Engineer: The target is a Rieske domain-containing protein from Bacillales, with this sequence: MQEVVCQKDDLQPGEMMESTFGRHSIVVCRSSNGEYYAFMNRCIHQGAPLSKGKLCGAPEPTDNVGEYNFVKEGDILRCPWHGREFDITNKGCMLANEKLKLKDFKVMVEEDNVIVYK

The starting minibinder is: QNYFNYELFNELYKDPILWEYYYQIHQLVSEDDEAYDLYERLIKALENGDKKEYKKVMKEIREFLKRVQ

Predicted structure:
């Protein structure tokens, strides 16, 4: 099963949107480097709609007190309800517990179409 | 989508065996029509706080997972 879920220019890098794949609600994400990813639109914690969250970065402390670098900006999906964080470029793995991941889908771009596969 | 019943979800979350069934069925939801149906029943039971249906569907999920593993 395969389905066009959006067009390439429906998203800028660091953006995400709700879409559908068959009968499933999915979230389609575009990473900081312009690649496309898709997941079930339901957080593994309490079922929150991930598309209502935010793509952000992970804070990394510096040697200076009170300073932070944000790494992977635009690549971390933050759940809207309880702030669980998942790396969209690493199959949706949870930052706090790498044994847990979102349900991911294979995504390909053909011409202007973003296509999700079963 | 609605919040899960707090008491029932905490029971699920604290039990490593039940959590594993929940996690595995979530991973299969787009792959198998029976998994989809079981997952949707579980979600509804969690949202409604329906402990009787929750226990019933978790048993069915366990049996389903044994068949597909």

Analyst: All structures and binding outcomes here come from computation, not measurement.

Engineer: The first candidate puts Y3P+F4E+S30D into the binder. How does it do?

Analyst: It ranks lower than the starting design, which remains our reference. In the binder's opening loop, Y3 lies against target W81 and F4 against target Q46, while S30 in helix 2 meets target H24 and F105. The candidate has no reliable placement on the target. Losing aromatic surface or putting a charge beside F105 could each be responsible.

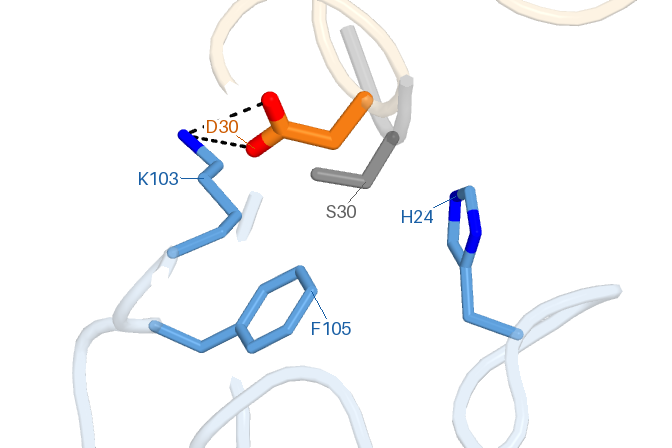
Binder S30D near target H24, K103 and F105, with the old side chain gray, the new one orange and target residues blue. In every panel, a dashed line is a polar contact in that particular model; the description keeps to bonds found in a majority of the models.

Engineer: What about Y3R+F9Y+Y22F?

Analyst: That ranks far lower, and its pose is uncertain. In the reference, F9 in helix 1 rests on target H45 and Q46, and Y22 in helix 2 both touches target I44 and hydrogen bonds to its backbone. Phenylalanine has no hydroxyl to offer there, but the changes at binder positions 3 and 9 may matter as well.

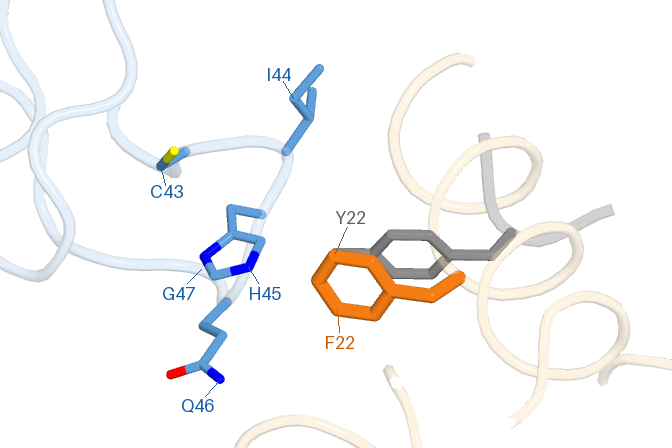
Binder Y22F beside the target stretch from C43 to G47.

Engineer: And Y23W+Y36F, which keeps both positions aromatic?

Analyst: The pair is expected to hurt. Binder Y23 in helix 2 contacts target L100 and K101 and hydrogen bonds to the K101 backbone. Binder Y36 in helix 3 lies along target R23 and H24. Both hydroxyls go and one ring grows, but without a trustworthy model of the complex I can't say which matters.

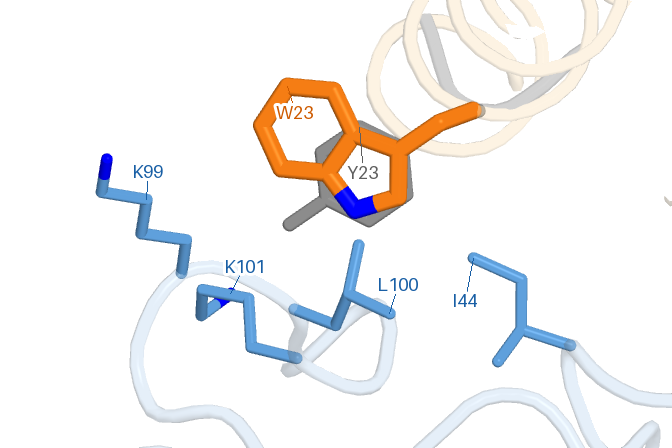
Binder Y23W with target I44, K99, L100 and K101.

Engineer: How does F4S+V29K fare?

Analyst: It is predicted to weaken binding greatly, and it yields no dependable pose. Serine removes the ring that meets target Q46. Lysine puts a charge where V29, in helix 2, makes a nonpolar contact with target M40. That looks like a poor chemical match, though the two effects can't be separated.

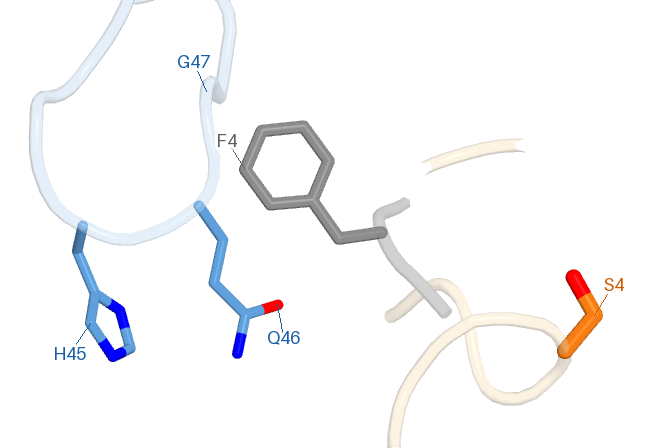
Binder F4S near target H45, Q46 and G47, with the candidate overlaid on the reference pose.

Engineer: Next is Q27N+D33S+E47D.

Analyst: This ranks far below the reference. Binder Q27 in helix 2 hydrogen bonds to the backbone of target K101 and leans on K103. In helix 3, D33 forms a salt bridge with target R23, and E47 only grazes target R42. All the replacements are shorter and serine is uncharged, so lost reach or charge is plausible, but the new contacts are unresolved.

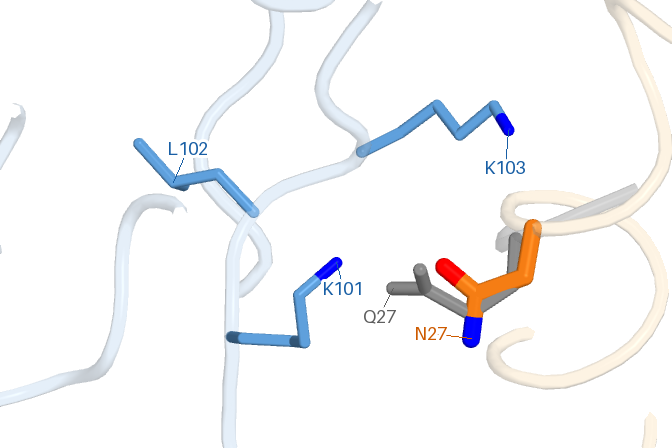
Binder Q27N beside target K101, L102 and K103.

Engineer: What does F4E do alone?

Analyst: It ranks lower, with no clear placement. This mutation is therefore enough to cause a drop, perhaps because glutamate, like serine, can't reproduce the flat face that binder F4 presents to target Q46.

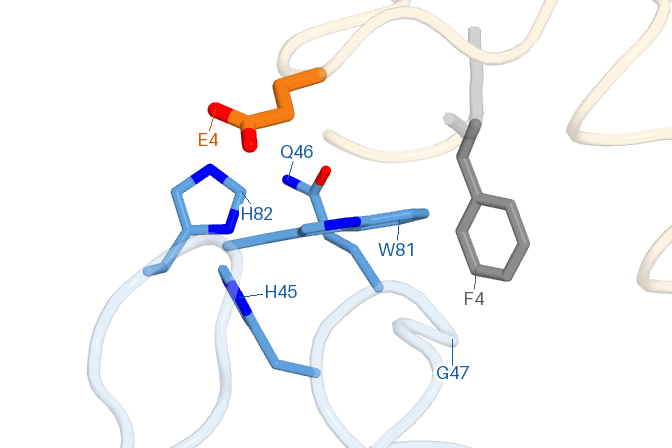
Binder F4E near target H45, Q46, G47 and W81, with the candidate overlaid on the reference pose.

Engineer: And F9W+Y22I+S30G?

Analyst: Together they are expected to hurt. Tryptophan adds bulk where binder F9 meets target H45 and Q46, and isoleucine's side chain can't make Y22's hydrogen bond to target I44. Glycine removes the side chain facing target H24 and F105 and tends to loosen helices. The pose is too doubtful to choose among these explanations.

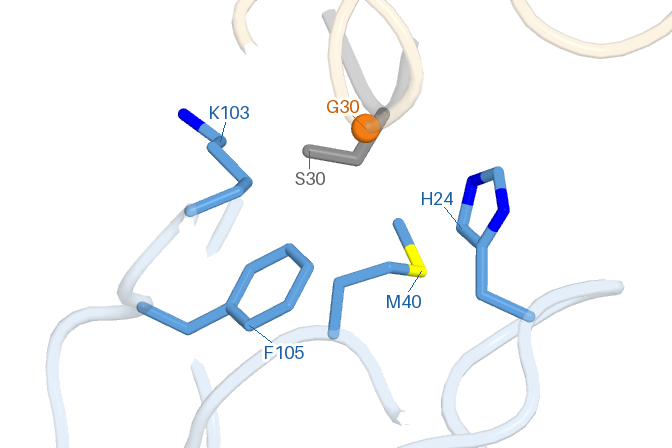
Binder S30G with target H24, M40, K103 and F105.

Engineer: What happens with Y23R?

Analyst: Weaker binding is predicted, and the binder finds no convincing position. Arginine would bring a flexible, positive side chain up to target L100 and the positive K101. With the earlier tryptophan candidate, this suggests that the site suits tyrosine's particular shape and hydroxyl.

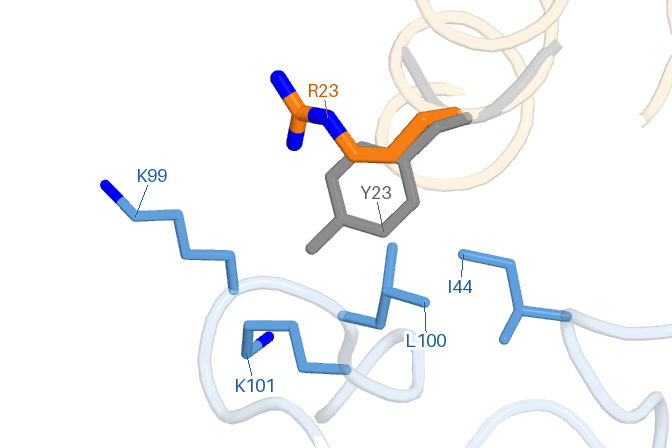
Binder Y23R with target I44, K99, L100 and K101.

Engineer: Suppose we take Y23L+Q27I+Y36K.

Analyst: That ranks much lower, again without a reliable pose. Leucine and isoleucine have no polar groups to take over the hydrogen bonds from binder Y23 and Q27 to the target K101 backbone. Lysine also replaces a ring with a positive charge next to target R23. Any of these could contribute.

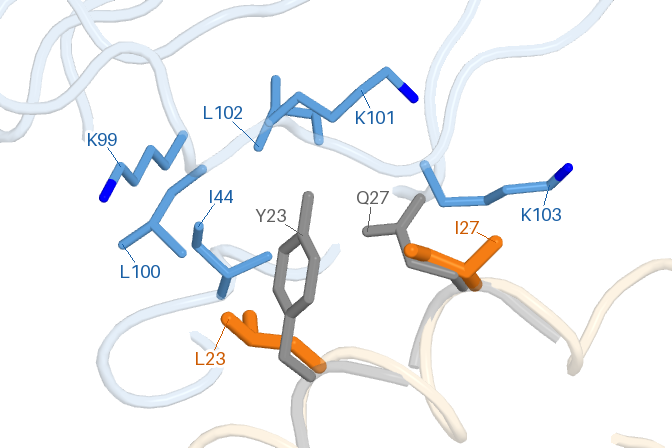
Binder Y23L+Q27I near target I44 and K99 to K103, with the candidate overlaid on the reference pose.

Engineer: How about Y36I+E47G, both in helix 3?

Analyst: It is expected to hurt badly. Binder Y36 covers target R23 and H24, whereas E47 hardly reaches target R42, so the lost tyrosine is a natural suspect. Glycine could also destabilize the helix, however, and the modelled complex is too uncertain to decide.

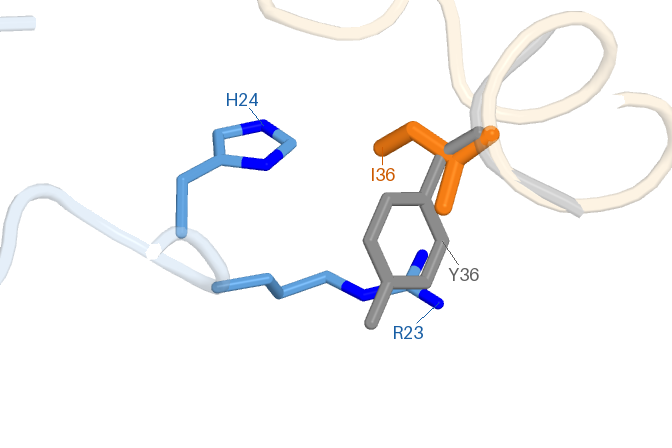
Binder Y36I beside target R23 and H24.

Engineer: What do you get for Y13N+Q27M?

Analyst: It ranks higher and becomes the reference. In helix 1, Y13 simply rests on target H45, whereas N13 hydrogen bonds to the H45 backbone and to target Q46. Binder N10 gains a hydrogen bond to Q46 too. M27 gives up glutamine's hydrogen bond but lies along target K101, L102 and K103.

Amides suit the polar groups of that first loop, and a long, flexible methionine may follow the second better than asparagine or isoleucine, though neither mutation can take sole credit. Binder Y3 leaves target W81, F4 leaves Q46 and F9 leaves H45, so those contacts appear dispensable in this arrangement.

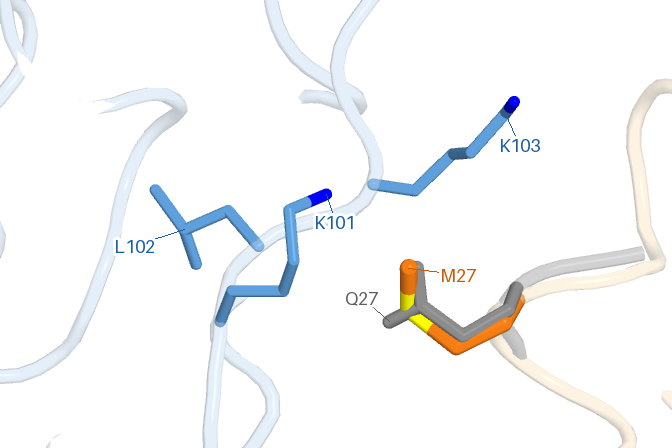
Binder Q27M alongside target K101, L102 and K103.

Engineer: With both carried forward, what does S30K do?

Analyst: It is predicted to weaken binding sharply, leaving no credible pose. Binder S30 sits against target H24 and F105, with the target's K103 and K118 nearby. Lysine could cause both crowding and repulsion. Since the aspartate and glycine candidates also fell, a small, neutral side chain may fit best.

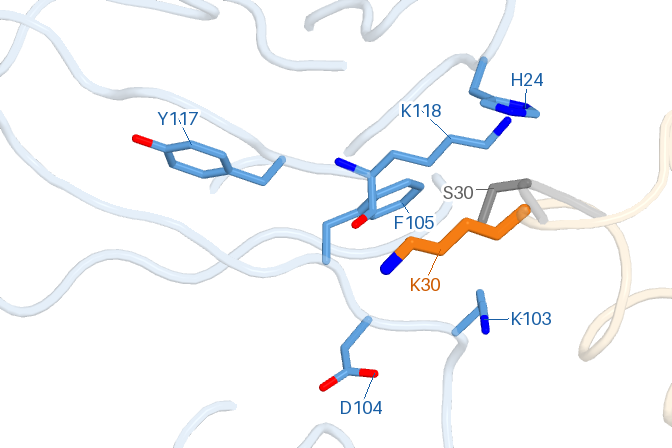
Binder S30K among target H24, K103, F105 and K118.

Engineer: And D33Y?

Analyst: That ranks far lower. Tyrosine can't form binder D33's salt bridge to target R23, and the binder's placement becomes uncertain. As a single mutation, it is better evidence than the earlier serine candidate that this position needs its negative charge.

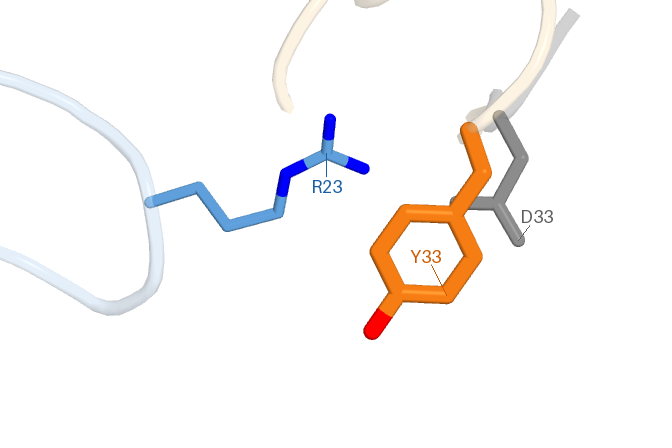
Binder D33Y next to target R23.

Engineer: Where does Y22E+S30L land?

Analyst: Far below the reference, with a shifted pose. Binder E22 leaves target I44, touching H45 and hydrogen bonding to the Q46 backbone instead. L30 meets target H24, K103 and F105, and its backbone bonds to K118. Binder H26 gains a hydrogen bond to the target R42 backbone, and binder L46 reaches target Q46.

However, binder N10 and N13 lose their hydrogen bonds to the target's H45 and Q46. I infer that the new contacts don't make up for that network and the ring on I44.

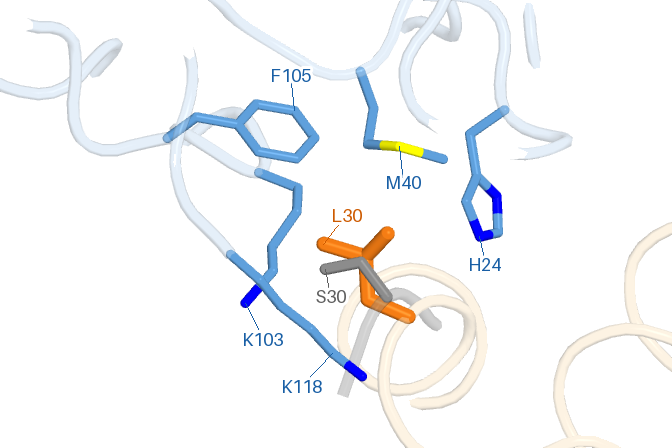
Binder S30L with target H24, M40, K103, F105 and K118.

Engineer: What about I43M?

Analyst: It is expected to help, so it joins the reference. Binder I43 in helix 3 sits against target R42, while M43 only brushes target R42, Q46 and G47. Methionine is more flexible and generally more comfortable in a helix, but the contacts don't explain the gain.

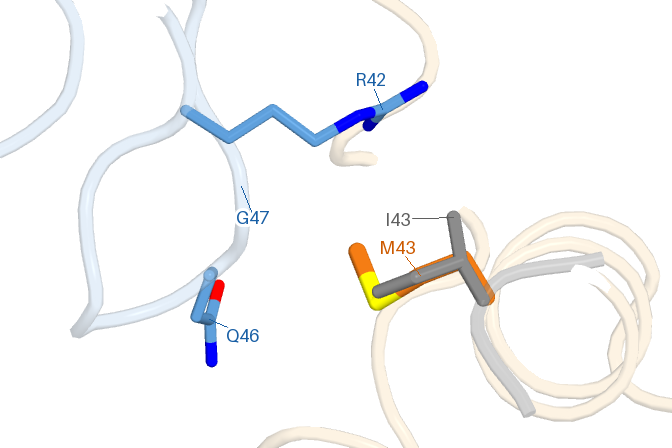
Binder I43M near target R42, Q46 and G47.

Engineer: Then E31D+Y36W?

Analyst: This one ranks lower. Binder E31 in helix 2 forms a salt bridge with target K103, which the shorter D31 loses, only skimming target K118. W36 keeps tyrosine's contacts with target R23 and H24.

Elsewhere, binder V29 reaches target H24, S30 hydrogen bonds to K103 and D37 pairs with R23. But binder Y23 comes off target I44, M27 off L102 and S30 off H24. The lost bridge and altered packing may outweigh the gains, and either mutation could be the cause.

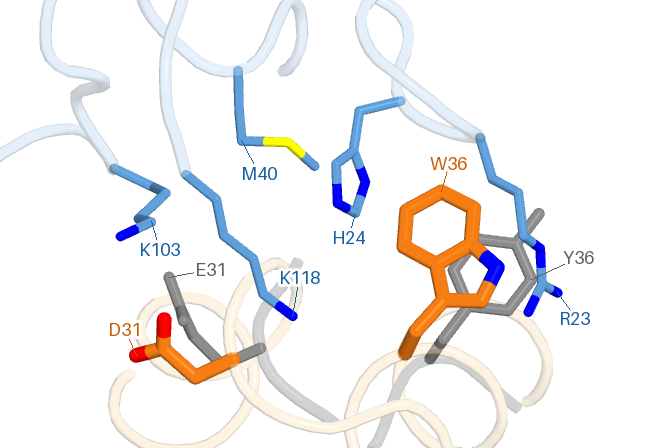
Binder E31D+Y36W with target R23, H24, M40, K103 and K118.

Engineer: How does Y6D+N10S+Y22D come out?

Analyst: Much weaker binding is predicted, and no pose can be trusted. In the reference, Y6 in the opening loop rests on target W81, N10 hydrogen bonds to target Q46, and Y22 contacts target I44. Two rings become small acids and the amide becomes a shorter serine. Every replacement of Y22 so far accompanies a drop, but always alongside other mutations.

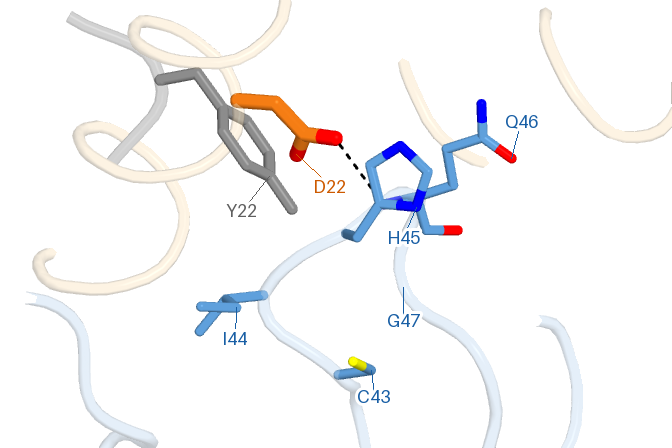
Binder Y22D beside the target stretch from C43 to G47.

Engineer: And W19Y+Y21L+E63D?

Analyst: That ranks higher, and all three enter the reference. W19 in helix 2 makes only glancing contact with target I44, H45 and L100, whereas Y19 hydrogen bonds to the I44 backbone and settles against L100. Binder Y22 moves its hydrogen bond from the backbone of target I44 to that of C43. Binder M27 loses contact with target K101, and binder E47 loses a salt bridge to target R42.

Neither position 21 in helix 2 nor 63 in helix 4 touches the target consistently, before or after. Y19 is thus the likeliest contributor, although it isn't isolated.

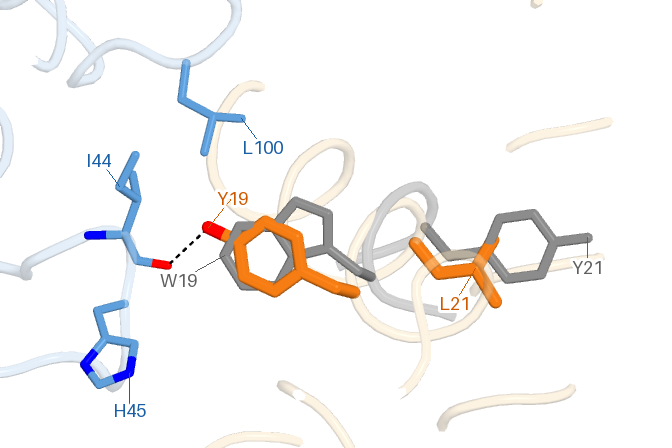
Binder W19Y+Y21L with target I44, H45 and L100.

Engineer: What about Y6M+F9Y+D33H?

Analyst: It is expected to hurt considerably. Binder Y6 lies against target Q46 and W81, but M6 scarcely reaches Q46. Y9 keeps phenylalanine's contact with Q46, while binder N10 loses its hydrogen bond there. H33 makes no lasting target contact, so the bridge to R23 is gone. That fits the D33Y result, though the losses around Q46 may add to it.

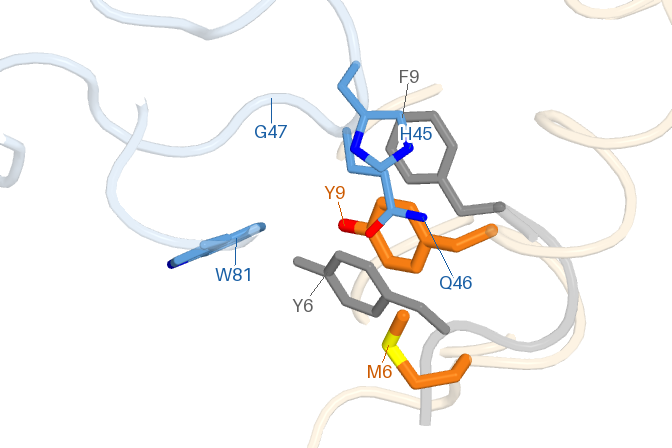
Binder Y6M+F9Y near target H45, Q46, G47 and W81.

Engineer: Which design is best overall?

Analyst: The one carrying Y13N+W19Y+Y21L+Q27M+I43M+E63D. It ranks far higher than the start, and its interface is predicted with confidence.

Its sequence is: QNYFNYELFNELNKDPILYELYYQIHMLVSEDDEAYDLYERLMKALENGDKKEYKKVMKEIRDFLKRVQ

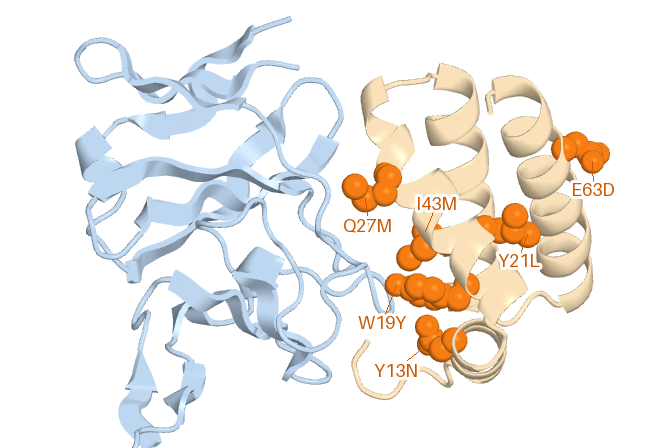
The whole final complex, with the target pale blue, the binder pale orange and the side chains that differ from the start as orange spheres.

Engineer: So what does this target want from a binder?

Analyst: The predictions favor side chains that cover its loops while hydrogen bonding to their backbone. Binder tyrosines 19, 22 and 23 do both, bonding to target I44, C43 and K101 respectively and together covering I44 and L100. Binder H26 does the same at target R42. Around target H45 and Q46, they favor amides at binder positions 10 and 13, flanked by F9 and by Y6, which also meets target W81.

The favored design also sets nonpolar M27 along target L102 and K103, V29 against M40, and a small serine at 30 against H24 and F105. Its acids E31 and D33 pair with target K103 and R23. Its Y36 lies on target R23 and H24, and Y39 on R42. Methionine is preferred to isoleucine at binder position 43, for no clear reason.

The clearest things to avoid, each from a single mutation, are arginine at binder position 23, lysine at 30, tyrosine in place of the acid at 33 and, in the starting design, glutamate at 4. With less certainty, the predictions also disfavor replacing Y22 or Y36, shortening E31, putting a charge at 29 and disturbing the hydrogen bonds to target Q46.